At1g64105 is a protein from the mustard family, Brassicaceae, and the stretch used here may be a single domain of it. Its binder site combined strands bearing hydrophobic side chains with loops rich in arginine and lysine.

The target sequence: MQAEEIICRVSDEEIIENYLRPKINGETSSIPRYVVELAEELYTVEPWLLPRQTAPILNPGEWFYFGKRNRKYSNLEGVHCEGSWILEDGCIAVLSKETGEEIGGTTRFRYYYRNKGDKESRLKMSNWFMREYRLYYKSRRVFNGRQVFCIITCNDEHFIE

The starting design, a 63-residue minibinder with two helices joined by a loop: MTFVELVEGAMESVQYAIELVDVMLVKLSSSSKLAKKLEEIIKKLVAILEELEEIKNEYIKSQ

The predicted pose of the binder on its target:
Amino acid sequence: MQAEEIICRVSDEEIIENYLRPKINGETSSIPRYVVELAEELYTVEPWLLPRQTAPILNPGEWFYFGKRNRKYSNLEGVHCEGSWILEDGCIAVLSKETGEEIGGTTRFRYYYRNKGDKESRLKMSNWFMREYRLYYKSRRVFNGRQVFCIITCNDEHFIE
Amino acid sequence: MTFVELVEGAMESVQYAIELVDVMLVKLSSSSKLAKKLEEIIKKLVAILEELEEIKNEYIKSQ
């Protein structure tokens, strides 16, 4: 039997329209409990230490989060600390099927890390990935605030429950 | 586009440049001369972000 890919049951458009836009608009009663609500911790905590929720709609090794974009760059020493989410794929537009408009963007990152206290070594690739979603404001080139929705995945079977 | 939207767009473009330099850095030895030059470039890009944010805040305060 060919290994079947379990398709994500929520499309990019659905993520923006059903999760991210309501969150940005303050409509928090519609947020499912399987979405973990974080702020900057999404970016500053090692992904294997983040709280995780599972649900039938999620694939194994897949977790849903809200977070807020980190503004650490005013602290220059934080650029290459213990670990960092490093761009894997550039931002891809998400289109509305109804209007054809670009309603947001999605970007993929991989987590890189080094052992604590070893500032001289190169960052090493991990098996942790993030797919980040952001909503466009009225302009396709301007994101609406720092609120994000993220799907974090891990390929390491030791973390998949 | 509003003034604030334009400033935020400029800041997002600079942030993306920083993200690309991070990708360049993971491809290099931390001791290389090229990596050290790119780290200096990050410092300059961060300074530009800080200035853009200050401009945005001053504009908002003036409204």

All structures and outcomes here were computed rather than measured, so every verdict on binding is a prediction from a modelled interface.

At the start, the binder's first helix made most of the contacts. Its Y16 and V23 rested on target L87, and its V26 on target I86 and Y112, while E12 and E19 formed salt bridges with target R134 and R69, respectively. Each variant was built on the current lead, the best design up to that point, and compared with it.

S to P at position 30 was predicted to be beneficial for binding. The serine, in the binder's connecting loop, had made a hydrogen bond to the backbone of target E120. Proline gave up that bond and lay against target E120, S121 and R122. Its ring restricts the backbone and offers a small nonpolar surface, which may have helped the two loops fit together. This variant became the current lead.

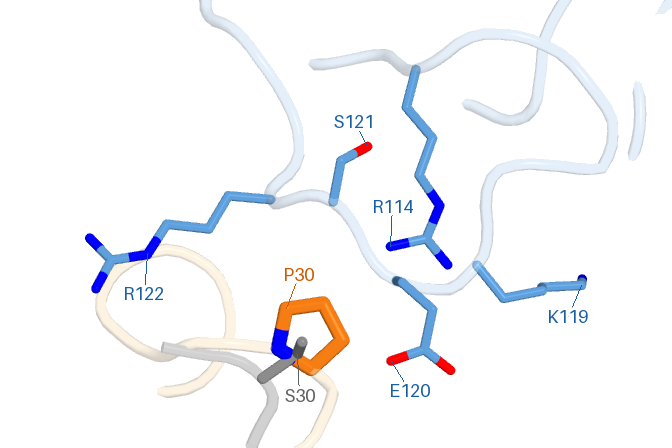
S to P at position 30 beside target E120, S121 and R122, with the old side chain in gray, the new one in orange and target residues in blue. In every panel, a dashed line is a polar contact in that particular model; a bond that most other predictions lack is treated as absent in the text.

According to the prediction, a variant with E to D at position 19 and L to M at position 20 bound about as well as the current lead. Both sit in the first helix. The shorter aspartate kept the salt bridge to target R69 but lost the contact with F109, and methionine only grazed target L87, as leucine had. Keeping the charge may have been enough at position 19. Neither substitution was carried forward.

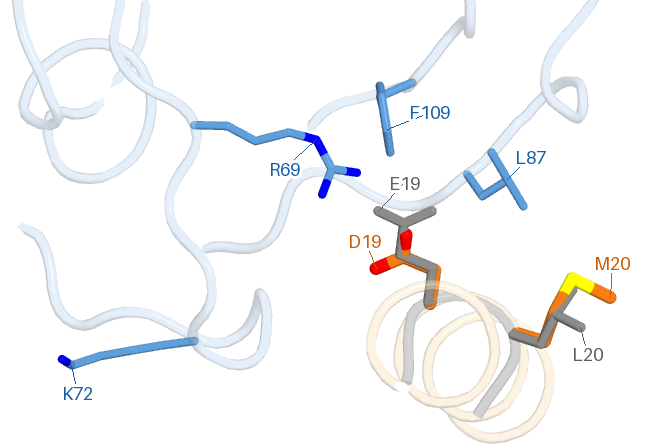
E to D at position 19 and L to M at position 20, with target R69, K72, L87 and F109.

Swapping in Q to H at position 15 and E to F at position 50 left a much weaker predicted binder. Histidine, like the glutamine before it, only brushed the target loop around R71 and K72. On the second helix, position 50 went from having no steady partner to leaning on target Y73. The binder also shifted, and its M1 lost contact with target V142. A new contact can come at the expense of the overall fit, though neither substitution could be blamed alone.

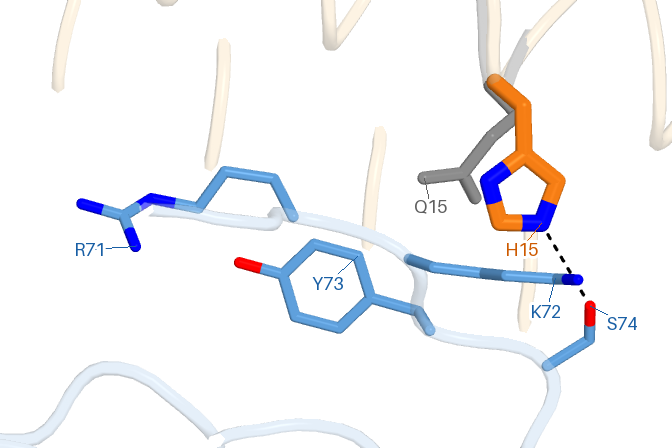
Q to H at position 15 near target R71, K72, Y73 and S74, with the old binder laid onto the new pose.

Together, E to Q at position 12 and V to A at position 23 sharply weakened predicted binding. In the current lead, E12 paired with target R134 and touched F143, while V23 sat against target I86 and L87. The variant could not be placed reliably on the target, so its contacts were unknown. Losing a charge, shrinking a hydrophobic side chain, or both could have loosened the first helix's hold.

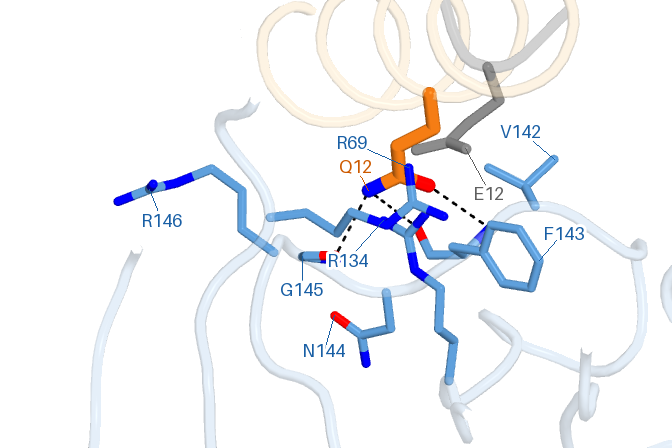
E to Q at position 12, with target R69, R134 and the loop from V142 to R146.

With Q to E at position 15 installed, the design was predicted to be a roughly equivalent binder. Where glutamine had only skimmed the target, glutamate formed salt bridges with target R69 and R71 and pressed against K72. An acid suits such a basic loop, but exposed charges must shed water to pair, and that cost may have cancelled the gain. The current lead stayed.

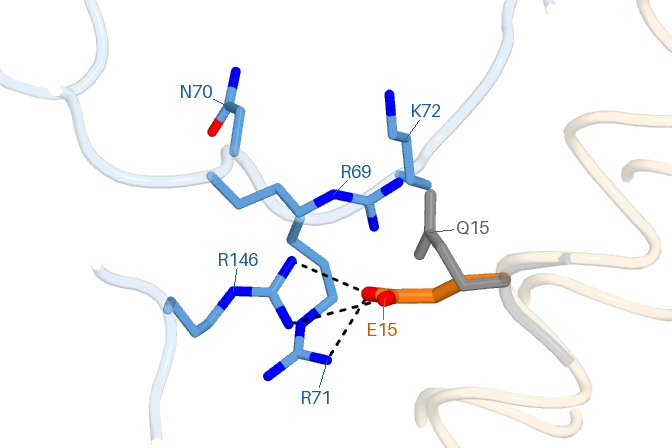
Q to E at position 15, with target R69, N70, R71, K72 and R146.

E to M at position 53 was very harmful to modelled binding. This second-helix glutamate had formed a salt bridge with target R71 in the starting design but made only glancing contact in the current lead. With methionine, no dependable bound arrangement emerged. So slight a contact did not explain the loss, although a negative charge near the basic loop may matter even without a steady partner.

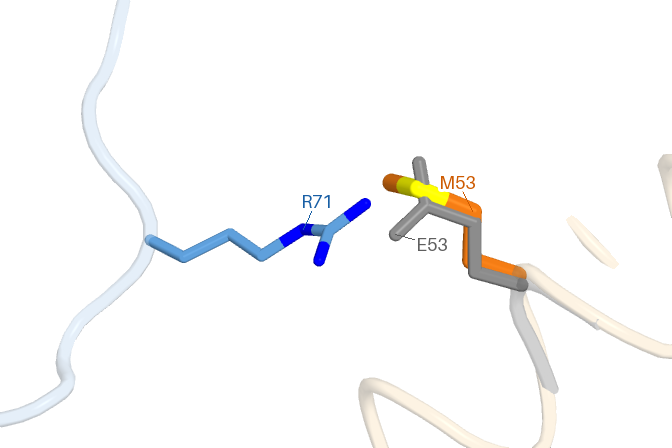
E to M at position 53 near target R71, with the variant laid onto the earlier design's pose.

A variant combining E to W at position 19 and D to V at position 22 was computed to bind far worse than the current lead. E19 had paired with target R69 and rested on F109, and D22 had lightly touched target I86. The variant's position on the target was uncertain. It replaced two first-helix acids with hydrophobic residues, so lost charge, the bulk of tryptophan and valine's poor fit to helices were all plausible causes.

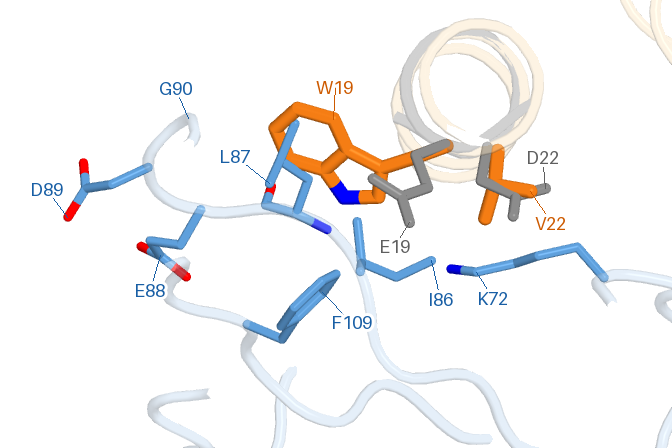
E to W at position 19 and D to V at position 22, laid onto the earlier design's pose near target K72, I86, L87 and F109.

Introducing E to Q at position 12 and S to Y at position 29 gave a stronger predicted binder. Glutamine stayed against target F143 and traded the R134 salt bridge for hydrogen bonds to the backbone of target R141 and F143. Unlike a carboxylate, its amide can donate such bonds. In the binder's loop, tyrosine lay against target R122, which serine had hardly reached, and aromatic rings are good partners for arginine. Binder E19 also gained contact with target L87, while M1 lost target V142 and P30 lost target R122.

The credit could not be divided, and both substitutions passed into the current lead. Since glutamine was acceptable at position 12 here, V to A at position 23 became the likelier cause of the earlier pair's decline.

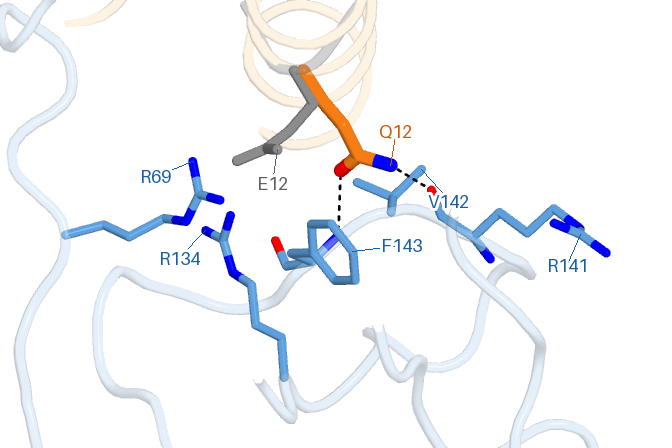
E to Q at position 12, with target R69, R134, R141, V142 and F143.

I to K at position 42 left predicted binding about where it was. The isoleucine, on the second helix, had just reached target S74, and lysine found no consistent partner. Little was lost or gained at the interface, and the substitution was not kept.

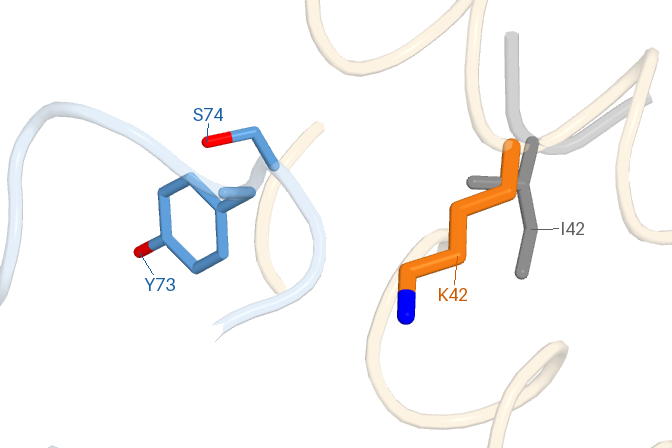
I to K at position 42, with target Y73 and S74.

With E to D at position 8 and E to L at position 53 in place, the design was a far inferior binder in the prediction. E8, early in the first helix, had lain against target Y137 and hydrogen bonded to it, while E53 had no steady contact in the current lead. The variant yielded no trustworthy complex. Aspartate may have been too short to reach Y137, but this was also the second steep decline involving a hydrophobic residue at position 53.

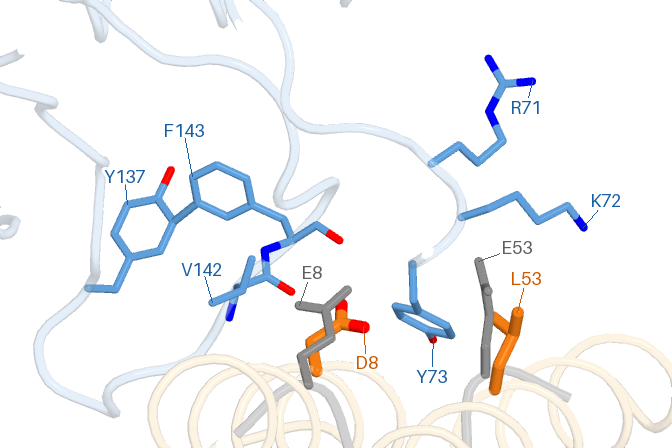
E to D at position 8 and E to L at position 53, with target residues including R71, Y137 and F143.

Q to W at position 12 with I to H at position 18 was predicted to be highly detrimental. Tryptophan touched target C91, R134 and F143 but gave up glutamine's backbone hydrogen bonds. Position 18 had no lasting target contact with either side chain. The extra surface may have been a poor trade for those bonds, or histidine may have disturbed the binder's own packing.

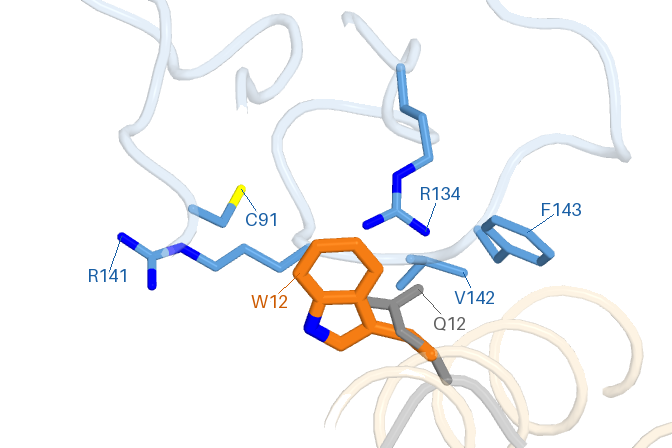
Q to W at position 12, with target C91, R134, R141, V142 and F143.

By the prediction, a variant carrying Y to L at position 16 and L to I at position 25 bound far worse than the current lead. Y16 had rested on target L87, whereas L25 had no regular target partner, and the variant could not be docked with confidence. Leucine may have failed to replace the broad aromatic ring, although the branched isoleucine could also have unsettled the first helix.

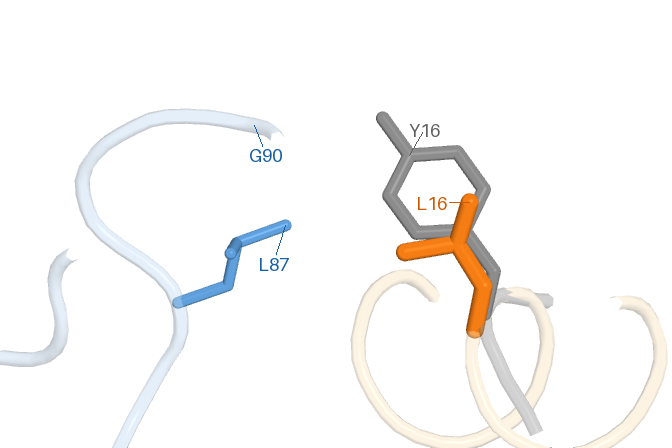
Y to L at position 16 near target L87 and G90, with the variant laid onto the earlier design's pose.

Swapping in Q to F at position 12 and I to L at position 42 produced a weaker modelled binder. Phenylalanine kept the contact with target F143, but its side chain could not hydrogen bond to the backbone. Position 42 lost its faint touch on target S74, and binder V23 gained contact with target I86. As with tryptophan, the result suggested that position 12 needed polar bonding as well as packing, though neither aromatic was tested alone.

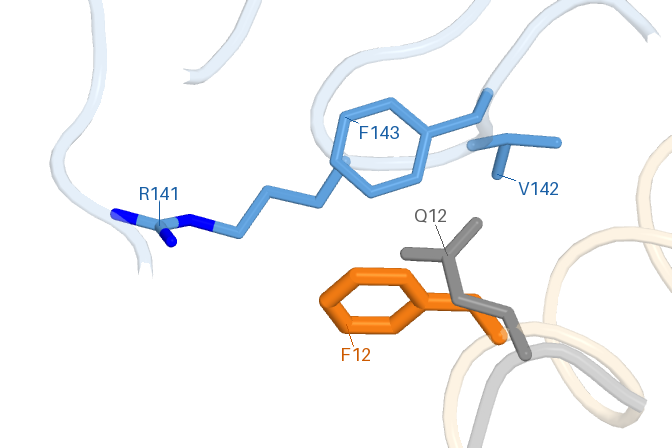
Q to F at position 12, with target R141, V142 and F143.

The computed effect of E to Q at position 8 and P to Q at position 30 was to weaken binding greatly. Q8 lost the hold on target Y137 and only grazed V142 and F143, while Q30 no longer met target E120 and S121. Nearby, binder V26 came off target L123 and Y29 came off target R122, although V46 gained target Y73. The interface seemed to have loosened at both ends of the first helix.

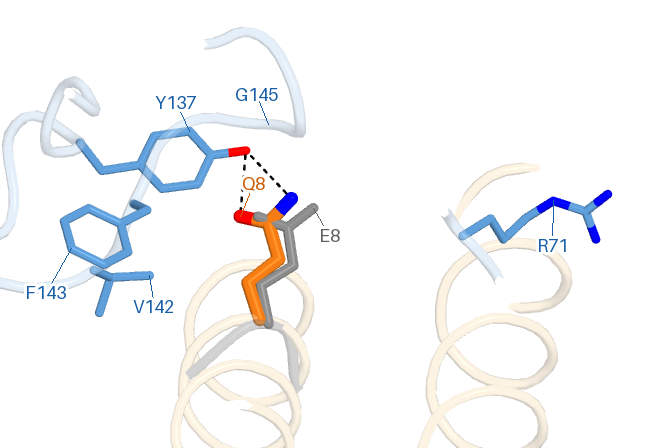
E to Q at position 8, with target residues including Y137, V142 and F143.

With I to K at position 42 and L to D at position 49 installed, the design was predicted to be a superior binder. Both old side chains had made only marginal contact. Now K42 hydrogen bonded to target S74, and D49 sat against target R71 in a salt bridge. Binder E5 gained a hydrogen bond to target S139 and V23 gained target I86, while Q12 lost its bond to target R141. Lysine alone had made little difference, so the gain probably depended on giving R71 an acidic partner, perhaps with the lysine's help. This variant became the current lead.

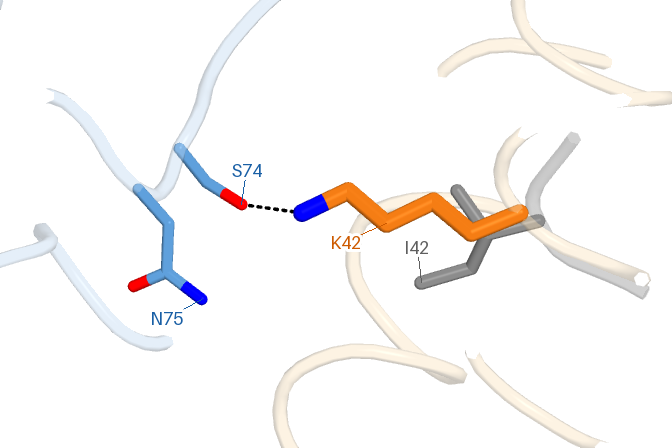
I to K at position 42, with target S74 and N75.

K to R at position 27 with S to N at position 31 was essentially inconsequential for predicted binding. Before and after, position 27 in the first helix only brushed target R122, and position 31 in the loop only brushed target E120. Binder D49 lost its close packing against target R71, with no evident cost. Neither substitution was kept.

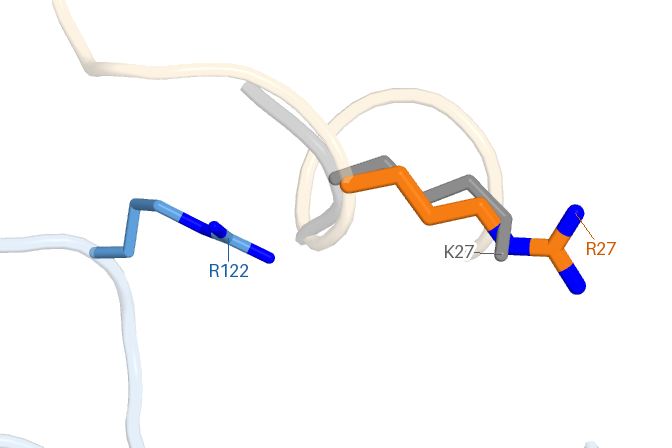
K to R at position 27, with target R122.

The best design overall therefore carried E to Q at position 12, S to Y at position 29, S to P at position 30, I to K at position 42 and L to D at position 49. It was predicted to bind far better than the start, and its interface was modelled with confidence.

Its sequence: MTFVELVEGAMQSVQYAIELVDVMLVKLYPSSKLAKKLEEIKKKLVAIDEELEEIKNEYIKSQ

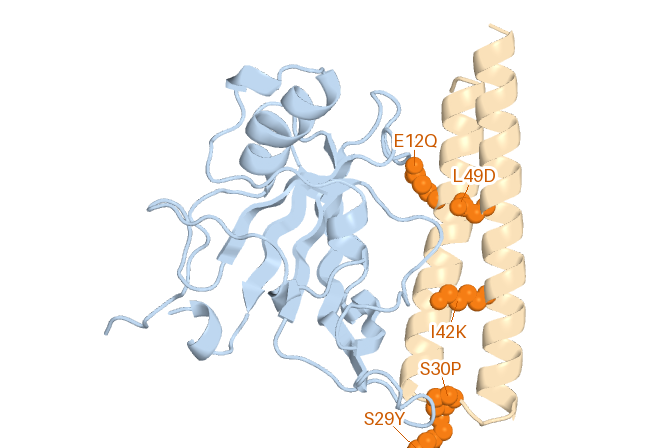
The whole final complex, with the target in pale blue, the binder in pale orange and the side chains that differ from the start as orange spheres.

For this target, the predictions favored a first helix that matched each patch it crossed. At one end, that meant glutamates at binder positions 5 and 8 against target Y137, and a hydrogen-bonding glutamine at 12 for the backbone of target F143. Further along, it meant tyrosine at 16, an acid at 19 for target R69, aspartate at 22 for target S74, and valines at 23 and 26 on the hydrophobic patch around target I86 and L87. In the binder's loop, tyrosine at 29 and proline at 30 suited target E120 to R122. On the second helix, the favored combination was lysine at 42 by target S74 with acids at 49 and 53 facing target R71.

The predictions argued most directly against a hydrophobic residue at binder position 53. With less certainty, because the substitutions came in pairs, they also disfavored aromatics at 12, hydrophobic replacements for the acids at 19 and 22, smaller side chains at 16 and 23, and giving up E8 or P30.